User: The target is a bacterial lipoyl-binding domain-containing protein.

Target sequence: MSTSDLLSEMPGSVVSIEKTVGDSVEADETILVIEAMKMEIPVAAPRAGKISTILVGPGDQISEGQKLAVIEF

Starting antibody Fv, numbered sequentially along each chain: VH: EVQLVQSGAEVKKPGESLKISCKGSGYDFKMYNIGWVRQMPGKGLEWMGNILPVISYTRYSEKFKVQVTISADKSISTAYLQWSSLKASDTAMYYCARADEIEGYVVQLAVWGQGTLVTVSS VL: DIVMTQTPLSLSVTPGQPASISCRSSQSLVNKDGNNDLHWYLQKPGQSPQLLIYEASNRFSGVPDRFSGSGSGTDFTLKISRVEAEDVGVYYCMQDGEVPVTFGQGTKVEIK

Structure prediction before any mutation:
Amino acid sequence: MSTSDLLSEMPGSVVSIEKTVGDSVEADETILVIEAMKMEIPVAAPRAGKISTILVGPGDQISEGQKLAVIEF
Amino acid sequence: EVQLVQSGAEVKKPGESLKISCKGSGYDFKMYNIGWVRQMPGKGLEWMGNILPVISYTRYSEKFKVQVTISADKSISTAYLQWSSLKASDTAMYYCARADEIEGYVVQLAVWGQGTLVTVSS
Amino acid sequence: DIVMTQTPLSLSVTPGQPASISCRSSQSLVNKDGNNDLHWYLQKPGQSPQLLIYEASNRFSGVPDRFSGSGSGTDFTLKISRVEAEDVGVYYCMQDGEVPVTFGQGTKVEIK
């Protein structure tokens, strides 16, 4: 069993969480939405898997490189 | 110094493909939107779309969404605007422009390239 | 799409006299932080557009203080207190609060 960290590639704030711990996701499926540079940016699964942890919630400020979720596959 | 340098003028025939470029320097290229703006001869400015290179996130004006492809290669700090089949009506000046954060405000088209003239004629 | 309407579309100004350009948006440009997503550009003959005023009223670096912007919501104004020969060109307002980004039609300023 492998895990992958979902990291933010830029600073911003969390707009919404689109998935729940335990959900299965496909590659490129949106897990959460952040706001950066006056844009709402979907943060998508890098590969198919199952969400094991979500570390942020709506309204949270996030930094570049911050872990947002953990995906098992 | 922040600069956007665009590829040179193009003379093309209808039906030909074209990819023009916009190279950014003097800043962390991948972290700022690059937008594309069309100016037809004697006309005003039209936003075509933009890209955020770090995640390859594109947004398009509906007018241009199926007509052009916006892309970037962050390893060489370059954004692209591409047509698969040019029309005479694509004759225009094309600008790239970079977003910036100025005094805490985001401005999507803050720093502009010099423009690329594309002429499409039989 | 937010429609941006500039008036007048053309101005002929005696050097040293003031000029005023109006920009009206089809919906409010006030963002969630209370600021206006409205910017002004000048395109001099043969050149790329250049940013003059950002967020309705802030002069961009290097822009002379004879340029000023005002307004909020849907009505905005660019003023040039004393027009100089180097101010000739086409002025555009632009909103970037909503996709697609949209420009006004442009106001051509000439010296008479």
């Amino acid at each position: 069993m492998s895990t992958s960290d979902l990291l933010s590639e830029m600073p911003g704030s969390v707009v919404s969480i689109e998935k729940t711990v335990g959900d299965s996701v496909e590659a490129d499926e949106t897990i959460l939405v952040i706001e950066a540079m006056k844009m709402e940016i979907p943060v998508a699964a890098p590969r198919a898997g199952k969400i094991s942890t979500i570390l942020v919630g709506p309204g949270d400020q996030i930094s570049e490189g911050q872990k947002l979720a953990v995906i098992e596959f | 110094e922040v600069q956007l340098v665009q590829s040179g003028a193009e003379v093309k025939k209808p039906g030909e493909s074209l990819k023009i470029s916009c190279k950014g320097s003097g800043y962390d290229f991948k972290m700022y939107n690059i937008g594309w703006v069309r100016q037809m001869p004697g006309k005003g400015l039209e936003w075509m779309g933009n890209i955020l290179p770090v995640i390859s996130y594109t947004r398009y004006s509906e007018k241009f969404k199926v007509q052009v492809t916006i892309s970037a290669d962050k390893s060489i700090s370059t954004a692209y605007l591409q047509w698969s089949s040019l029309k005479a009506s694509d004759t225009a000046m094309y600008y790239c422009a970079r977003a910036d954060e100025i005094e805490g405000y985001v401005v999507q088209l803050a720093v502009w390239g010099q423009g690329t003239l594309v002429t499409v004629s039989s | 799409d937010i429609v941006m309407t500039q008036t007048p579309l053309s101005l002929s100004v005696t050097p040293g006299q003031p000029a005023s350009i109006s920009c009206r948006s089809s919906q409010s440009l006030v963002n969630k932080d209370g600021n206006n997503d409205l910017h002004w550009y000048l395109q001099k003959p043969g050149q790329s557009p250049q940013l003059l005023i950002y967020e309705a009223s802030n002069r961009f670096s290097g822009v002379p203080d004879r340029f000023s912007g005002s307004g909020s919501g849907t009505d905005f104004t660019l003023k040039i207190s004393r027009v100089e020969a180097e101010d000739v060109g086409v002025y555009y307002c632009m909103q970037d609060g909503e996709v697609p980004v949209t420009f006004g039609q442009g106001t051509k300023v000439e010296i008479k």

Reply: All structures and binding effects here are model predictions, so experiments might show something different.

User: What does the heavy-chain mutation H:Y57S do?

Reply: Predicted binding is greatly reduced. In CDR-H2, H:Y57 lies against target M39, I41 and P42, while the serine variant has no reliable bound structure. Losing that packing may contribute, but the cause is uncertain. The starting design remains the parent sequence.

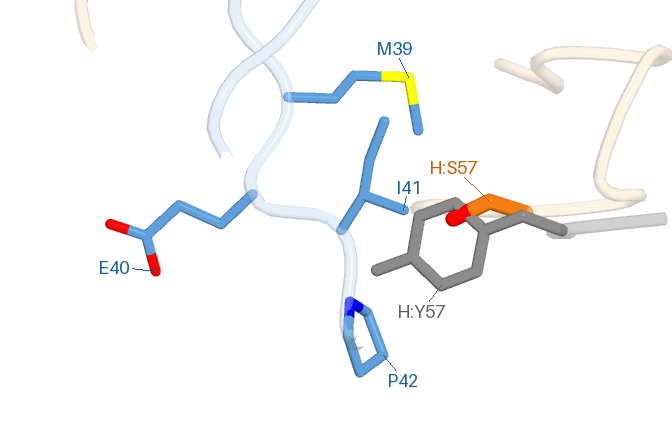
H:Y57S is shown with the old side chain in gray, the new one in orange, and target M39, E40, I41 and P42 in blue. The close-ups each come from a single predicted structure, whose polar contacts are dashed; only those that persist from model to model count as bonds in the text.

User: What about H:N33F in CDR-H1?

Reply: Predicted binding is essentially unchanged, so the mutation is not kept. The asparagine touches target M39, and phenylalanine also reaches M37 and I41. However, H:L52 and H:R59 lose target M39, and H:I55 loses target I41, so gains and losses may cancel.

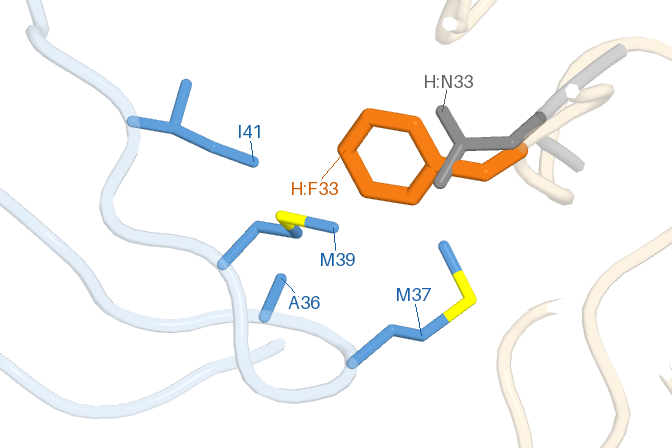
H:N33F is shown with target A36, M37, M39 and I41.

User: How does H:V54N + H:R59W fare?

Reply: Computed binding goes up, and this becomes the parent sequence. In CDR-H2, H:V54 only grazes target E9 and M10, whereas asparagine hydrogen-bonds to the E9 backbone and rests against M10. H:R59 touches target M39, while tryptophan covers M39, E40 and I41 and hydrogen-bonds to the E40 backbone. Nearby, H:N50 replaces H:N33 and H:L52 against target M39, and H:M31 meets target M10. A broad ring with a hydrogen-bond donor plausibly suits this strand, though the trial does not separate the mutations.

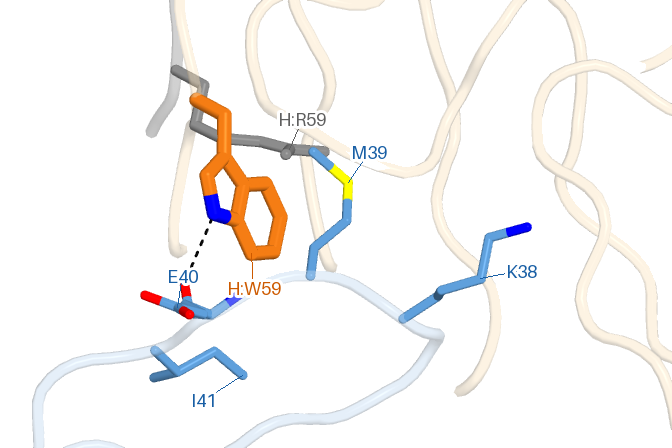
H:R59W is shown with target K38, M39, E40 and I41.

User: What happens with H:W59R + L:K32R, which also alters the light chain?

Reply: The pair is computed to be unfavorable. H:R59 keeps target M39 but gives up the tryptophan's contacts with E40 and I41. In CDR-L1, L:R32 forms a salt bridge with target E35, which the lysine scarcely reaches in this parent. That gain apparently cannot offset the losses.

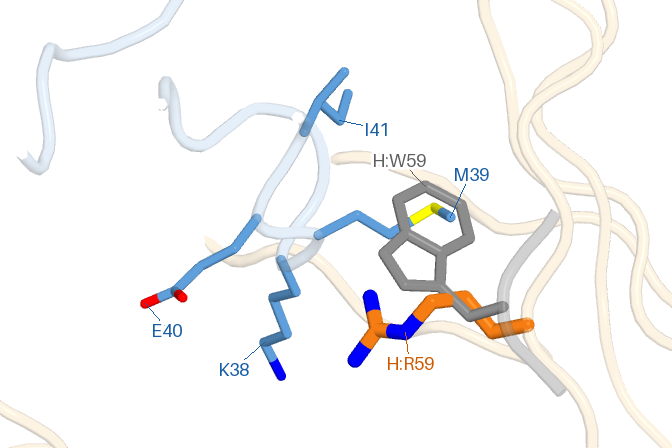
H:W59R is shown with target K38, M39, E40 and I41.

User: And H:M31D + L:D96S?

Reply: Computed binding goes down sharply. In the parent sequence, H:M31 in CDR-H1 touches target M10, and L:D96 in CDR-L3 forms a salt bridge with target K38. The variant cannot be placed with confidence. Putting a charge beside methionine or removing one beside lysine could each be costly.

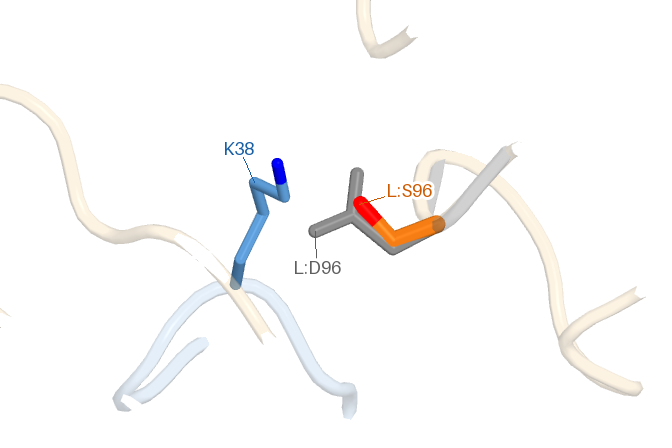
L:D96S, laid onto the earlier design's pose, is shown with target K38.

User: What does H:L52I + L:E55T do?

Reply: Predicted binding is reduced. H:I52 keeps the leucine's contact with target M10 and adds I41, although H:N54 loses its M10 packing. In CDR-L2, L:E55 pairs with the charge of target K38, while threonine makes no lasting contact. The missing salt bridge is a plausible cause, but it is not isolated.

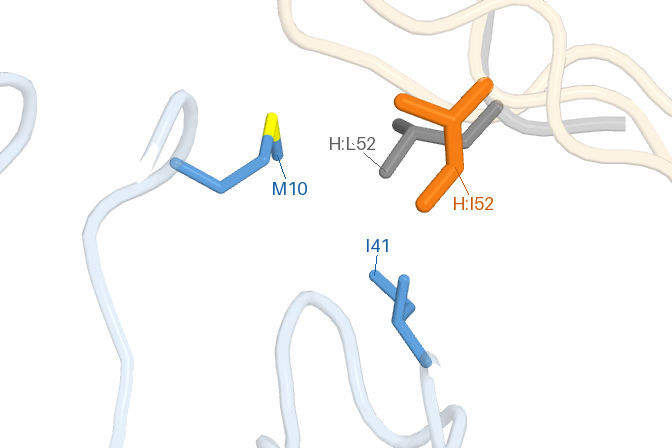
H:L52I is shown with target M10 and I41.

User: How about H:W59K + H:A99W?

Reply: This is computed to be strongly unfavorable, with no dependable bound structure. Lysine lacks the ring that H:W59 lays across target M39, E40 and I41. H:A99 in CDR-H3 just brushes target M37, and there may be too little room there for tryptophan.

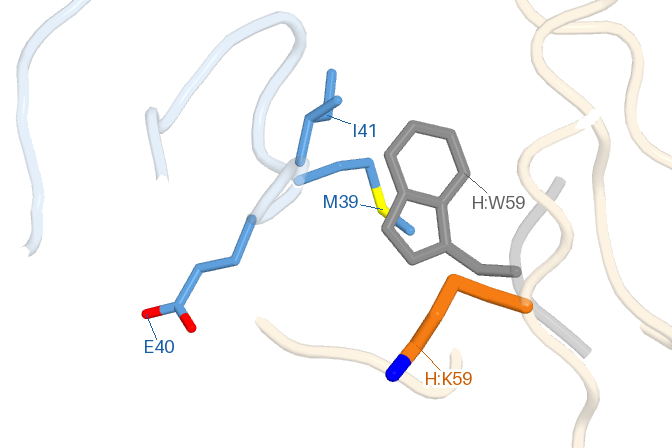
H:W59K is shown with target M39, E40 and I41.

User: What is the effect of H:I55V?

Reply: Predicted binding is improved, and H:V55 joins the parent sequence. Both side chains sit against target E9 and I41 from CDR-H2, so the contacts do not explain the gain. Valine keeps the branched, nonpolar character in a smaller volume.

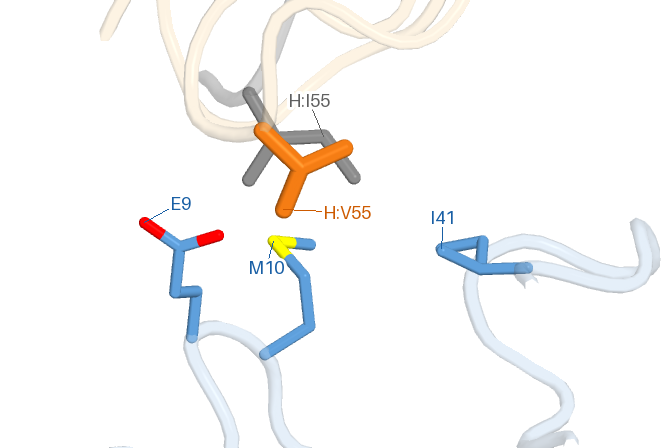
H:I55V is shown with target E9, M10 and I41.

User: What about H:Y32Q + L:D96Y?

Reply: Computed binding goes down steeply. The parent's H:Y32, in CDR-H1, leans on target M37, and L:D96 pairs with target K38. The variant's placement is unreliable, but losing either the ring at H:32 or the charge at L:96 could be responsible.

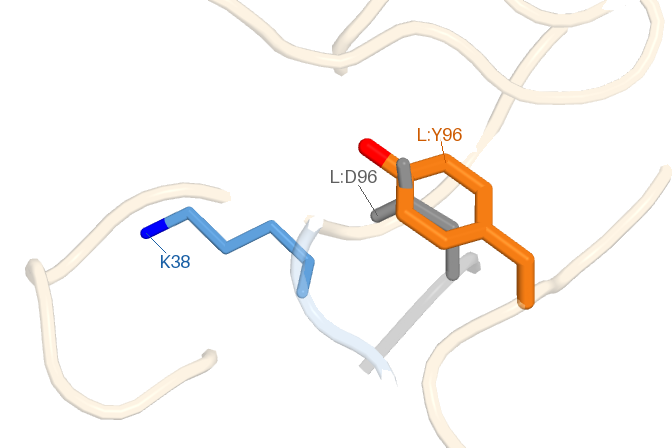
L:D96Y is shown with target K38.

User: How does H:W59Y fare?

Reply: It is computed to be unfavorable. Tyrosine retains target M39 but loses the packing against E40 and I41 and the hydrogen bond to the E40 backbone, although H:Y57 picks up I41. This single mutation suggests that tryptophan's reach and ring NH matter beyond simply being aromatic.

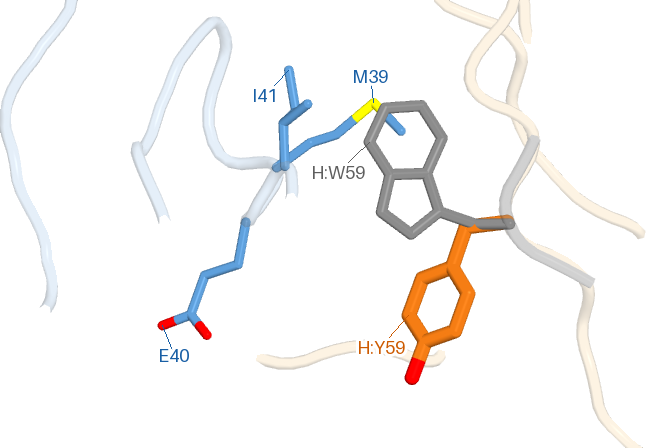
H:W59Y is shown with target M39, E40 and I41.

User: And H:Y32N + L:D96G?

Reply: Predicted binding is greatly reduced, and no trustworthy complex emerges. The ring against target M37 and an acid beside target K38 are again removed together. Each trial replacing L:D96 has fared badly, but always with a second mutation, so its own share is uncertain.

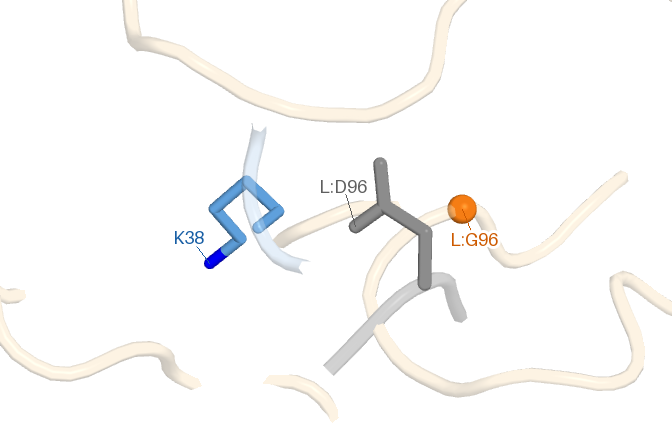
L:D96G is shown with target K38.

User: What happens with H:N50P + H:V55W?

Reply: The combination is computed to be highly unfavorable. In CDR-H2, H:P50 nearly loses the asparagine's contact with target M39. H:W55 spreads beyond target E9 and I41 to S8, M10, I34 and V43, yet H:W59 loses M39, I41 and its hydrogen bond to E40. The added bulk may displace H:W59, or proline may distort the supporting backbone.

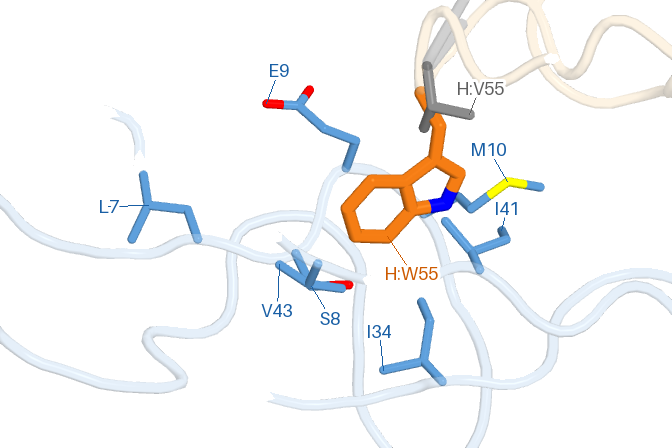
H:V55W is shown with target L7, S8, E9, M10, I34, I41 and V43.

User: What does H:N54V + L:V101I do?

Reply: Predicted binding is about the same, and the parent sequence stays. H:V54 gives up the hydrogen bond to the target E9 backbone and only skims M10. Neither residue at L:101 steadily touches the target. Unless the mutations offset each other, H:N54 adds little, which points to H:W59 as the main source of their earlier joint gain.

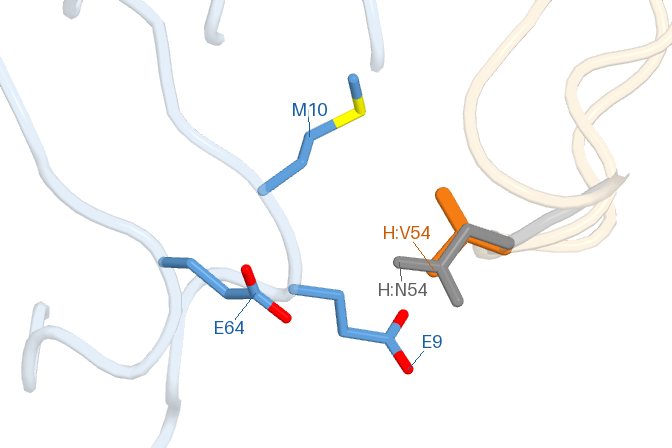
H:N54V is shown with target E9, M10 and E64.

User: How about L:D37I?

Reply: Computed binding goes down by a large margin. L:D37 in CDR-L1 forms a salt bridge with target K38, which isoleucine hardly touches. A new contact between L:V99 and target M39 does not compensate. With no accompanying mutation, this is the clearest sign that the lysine needs an acidic partner here.

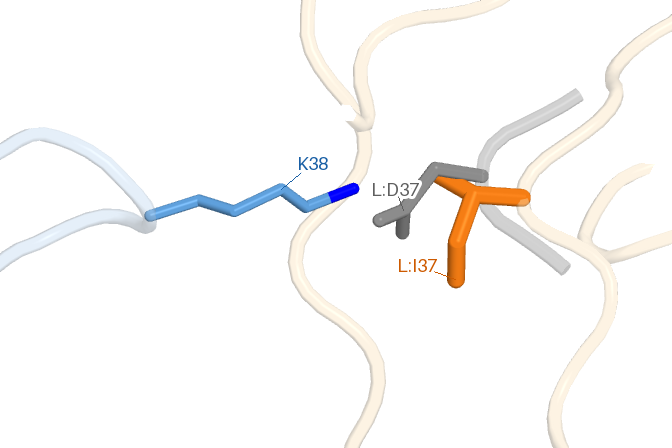
L:D37I is shown with target K38.

User: What is the effect of H:N33R?

Reply: Predicted binding is severely reduced. H:N33 lightly touches target M37 and M39 in this parent, and the arginine variant has no reliable placement. Since phenylalanine is tolerated in the starting design, a charge among these methionines seems a likelier problem than size alone.

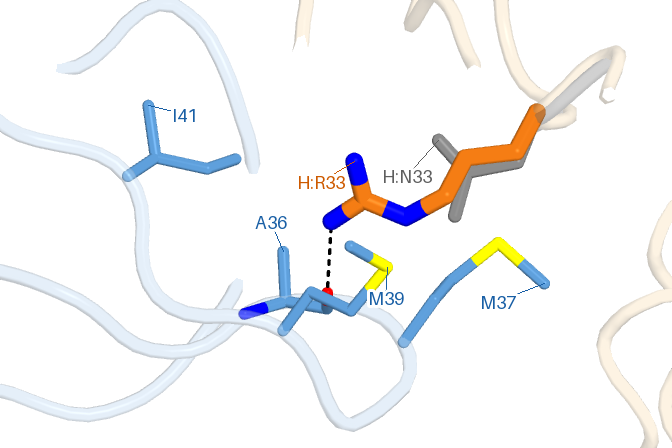
H:N33R is shown with target A36, M37, M39 and I41.

User: And H:V55N + L:K32N?

Reply: These are computed to be very unfavorable together. H:N55 trades valine's packing against target E9 and I41 for a hydrogen bond to E9. L:N32 loses the salt bridge that the lysine makes with target E35 in this parent. Either loss could contribute.

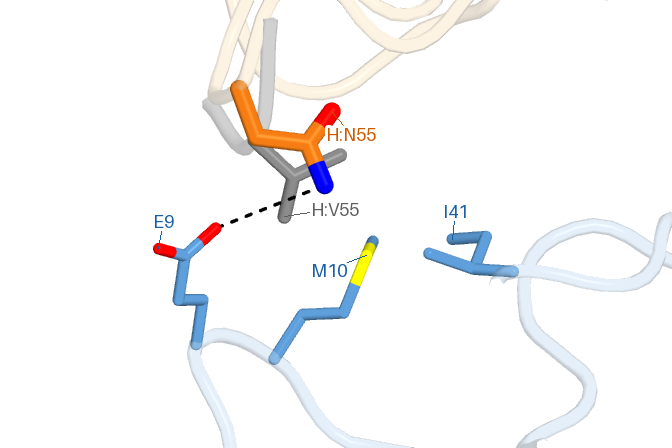
H:V55N is shown with target E9, M10 and I41.

User: What happens with H:N33P + H:Y57G?

Reply: The pair is computed to be favorable, and both enter the parent sequence. H:P33 settles against target M37, which the asparagine only brushes, while H:G57 gives up the tyrosine's contact with target P42. Proline's compact, nonpolar ring may suit the methionine, and glycine may allow a backbone shape that serine cannot. Neither mutation is isolated, but H:Y57 is evidently dispensable in this setting.

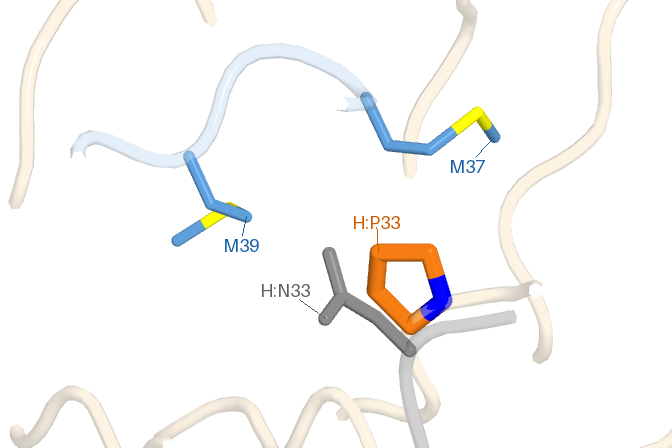
H:N33P is shown with target M37 and M39.

User: How does H:N54V + H:W59R fare?

Reply: Computed binding goes down. H:V54 loses the hydrogen bond to target E9. H:R59 keeps target M39 and bonds to the K38 backbone, but lets go of E40 and I41. New packing of H:P33 and H:L52 on target M39, and of H:M31 on target E64, does not make up the difference. The earlier trials suggest that losing tryptophan is the larger cost.

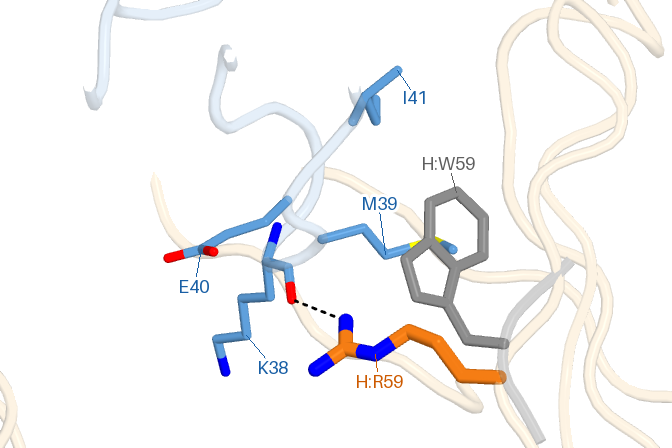
H:W59R is shown with target K38, M39, E40 and I41.

User: Which design is best overall?

Reply: It is the one carrying H:N33P + H:V54N + H:I55V + H:Y57G + H:R59W. Its predicted binding is greatly improved over the start, and its interface is modelled with confidence.

Its sequence is: VH: EVQLVQSGAEVKKPGESLKISCKGSGYDFKMYPIGWVRQMPGKGLEWMGNILPNVSGTWYSEKFKVQVTISADKSISTAYLQWSSLKASDTAMYYCARADEIEGYVVQLAVWGQGTLVTVSS VL: DIVMTQTPLSLSVTPGQPASISCRSSQSLVNKDGNNDLHWYLQKPGQSPQLLIYEASNRFSGVPDRFSGSGSGTDFTLKISRVEAEDVGVYYCMQDGEVPVTFGQGTKVEIK

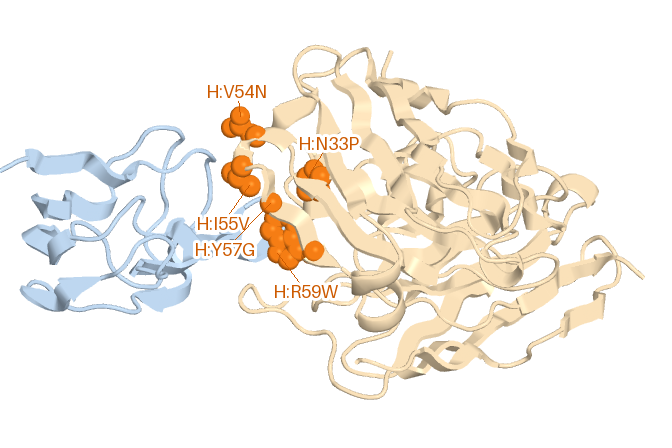
The whole final complex is shown with the target in pale blue, the binder in pale orange, and side chains that differ from the start as orange spheres.

User: What does this target want from a binder?

Reply: The predictions favor acidic side chains around target K38, supplied by L:D37, L:E55 and L:D96, with the most direct evidence for L:D37. They also favor tryptophan at H:59, covering the target strand from M39 to I41 and hydrogen-bonding to its backbone.

Around these anchors, they favor largely nonpolar packing: a small branched residue at H:55 against target E9, M10 and I41, H:M31 and H:L52 against target M10, and H:Y32 and H:P33 against target M37. Apart from H:V55, these preferences rest on paired mutations, and H:P33 is supported only alongside H:G57. In CDR-H3, H:V106 and H:Q108 hydrogen-bond to the target loop at K38 and M37, though neither is varied.

The predictions argue against removing the acids near target K38, replacing H:W59, or putting arginine at H:33, and more tentatively against bulky or polar residues at H:55. Extra contacts are not expected to help when they cost the binder its anchors.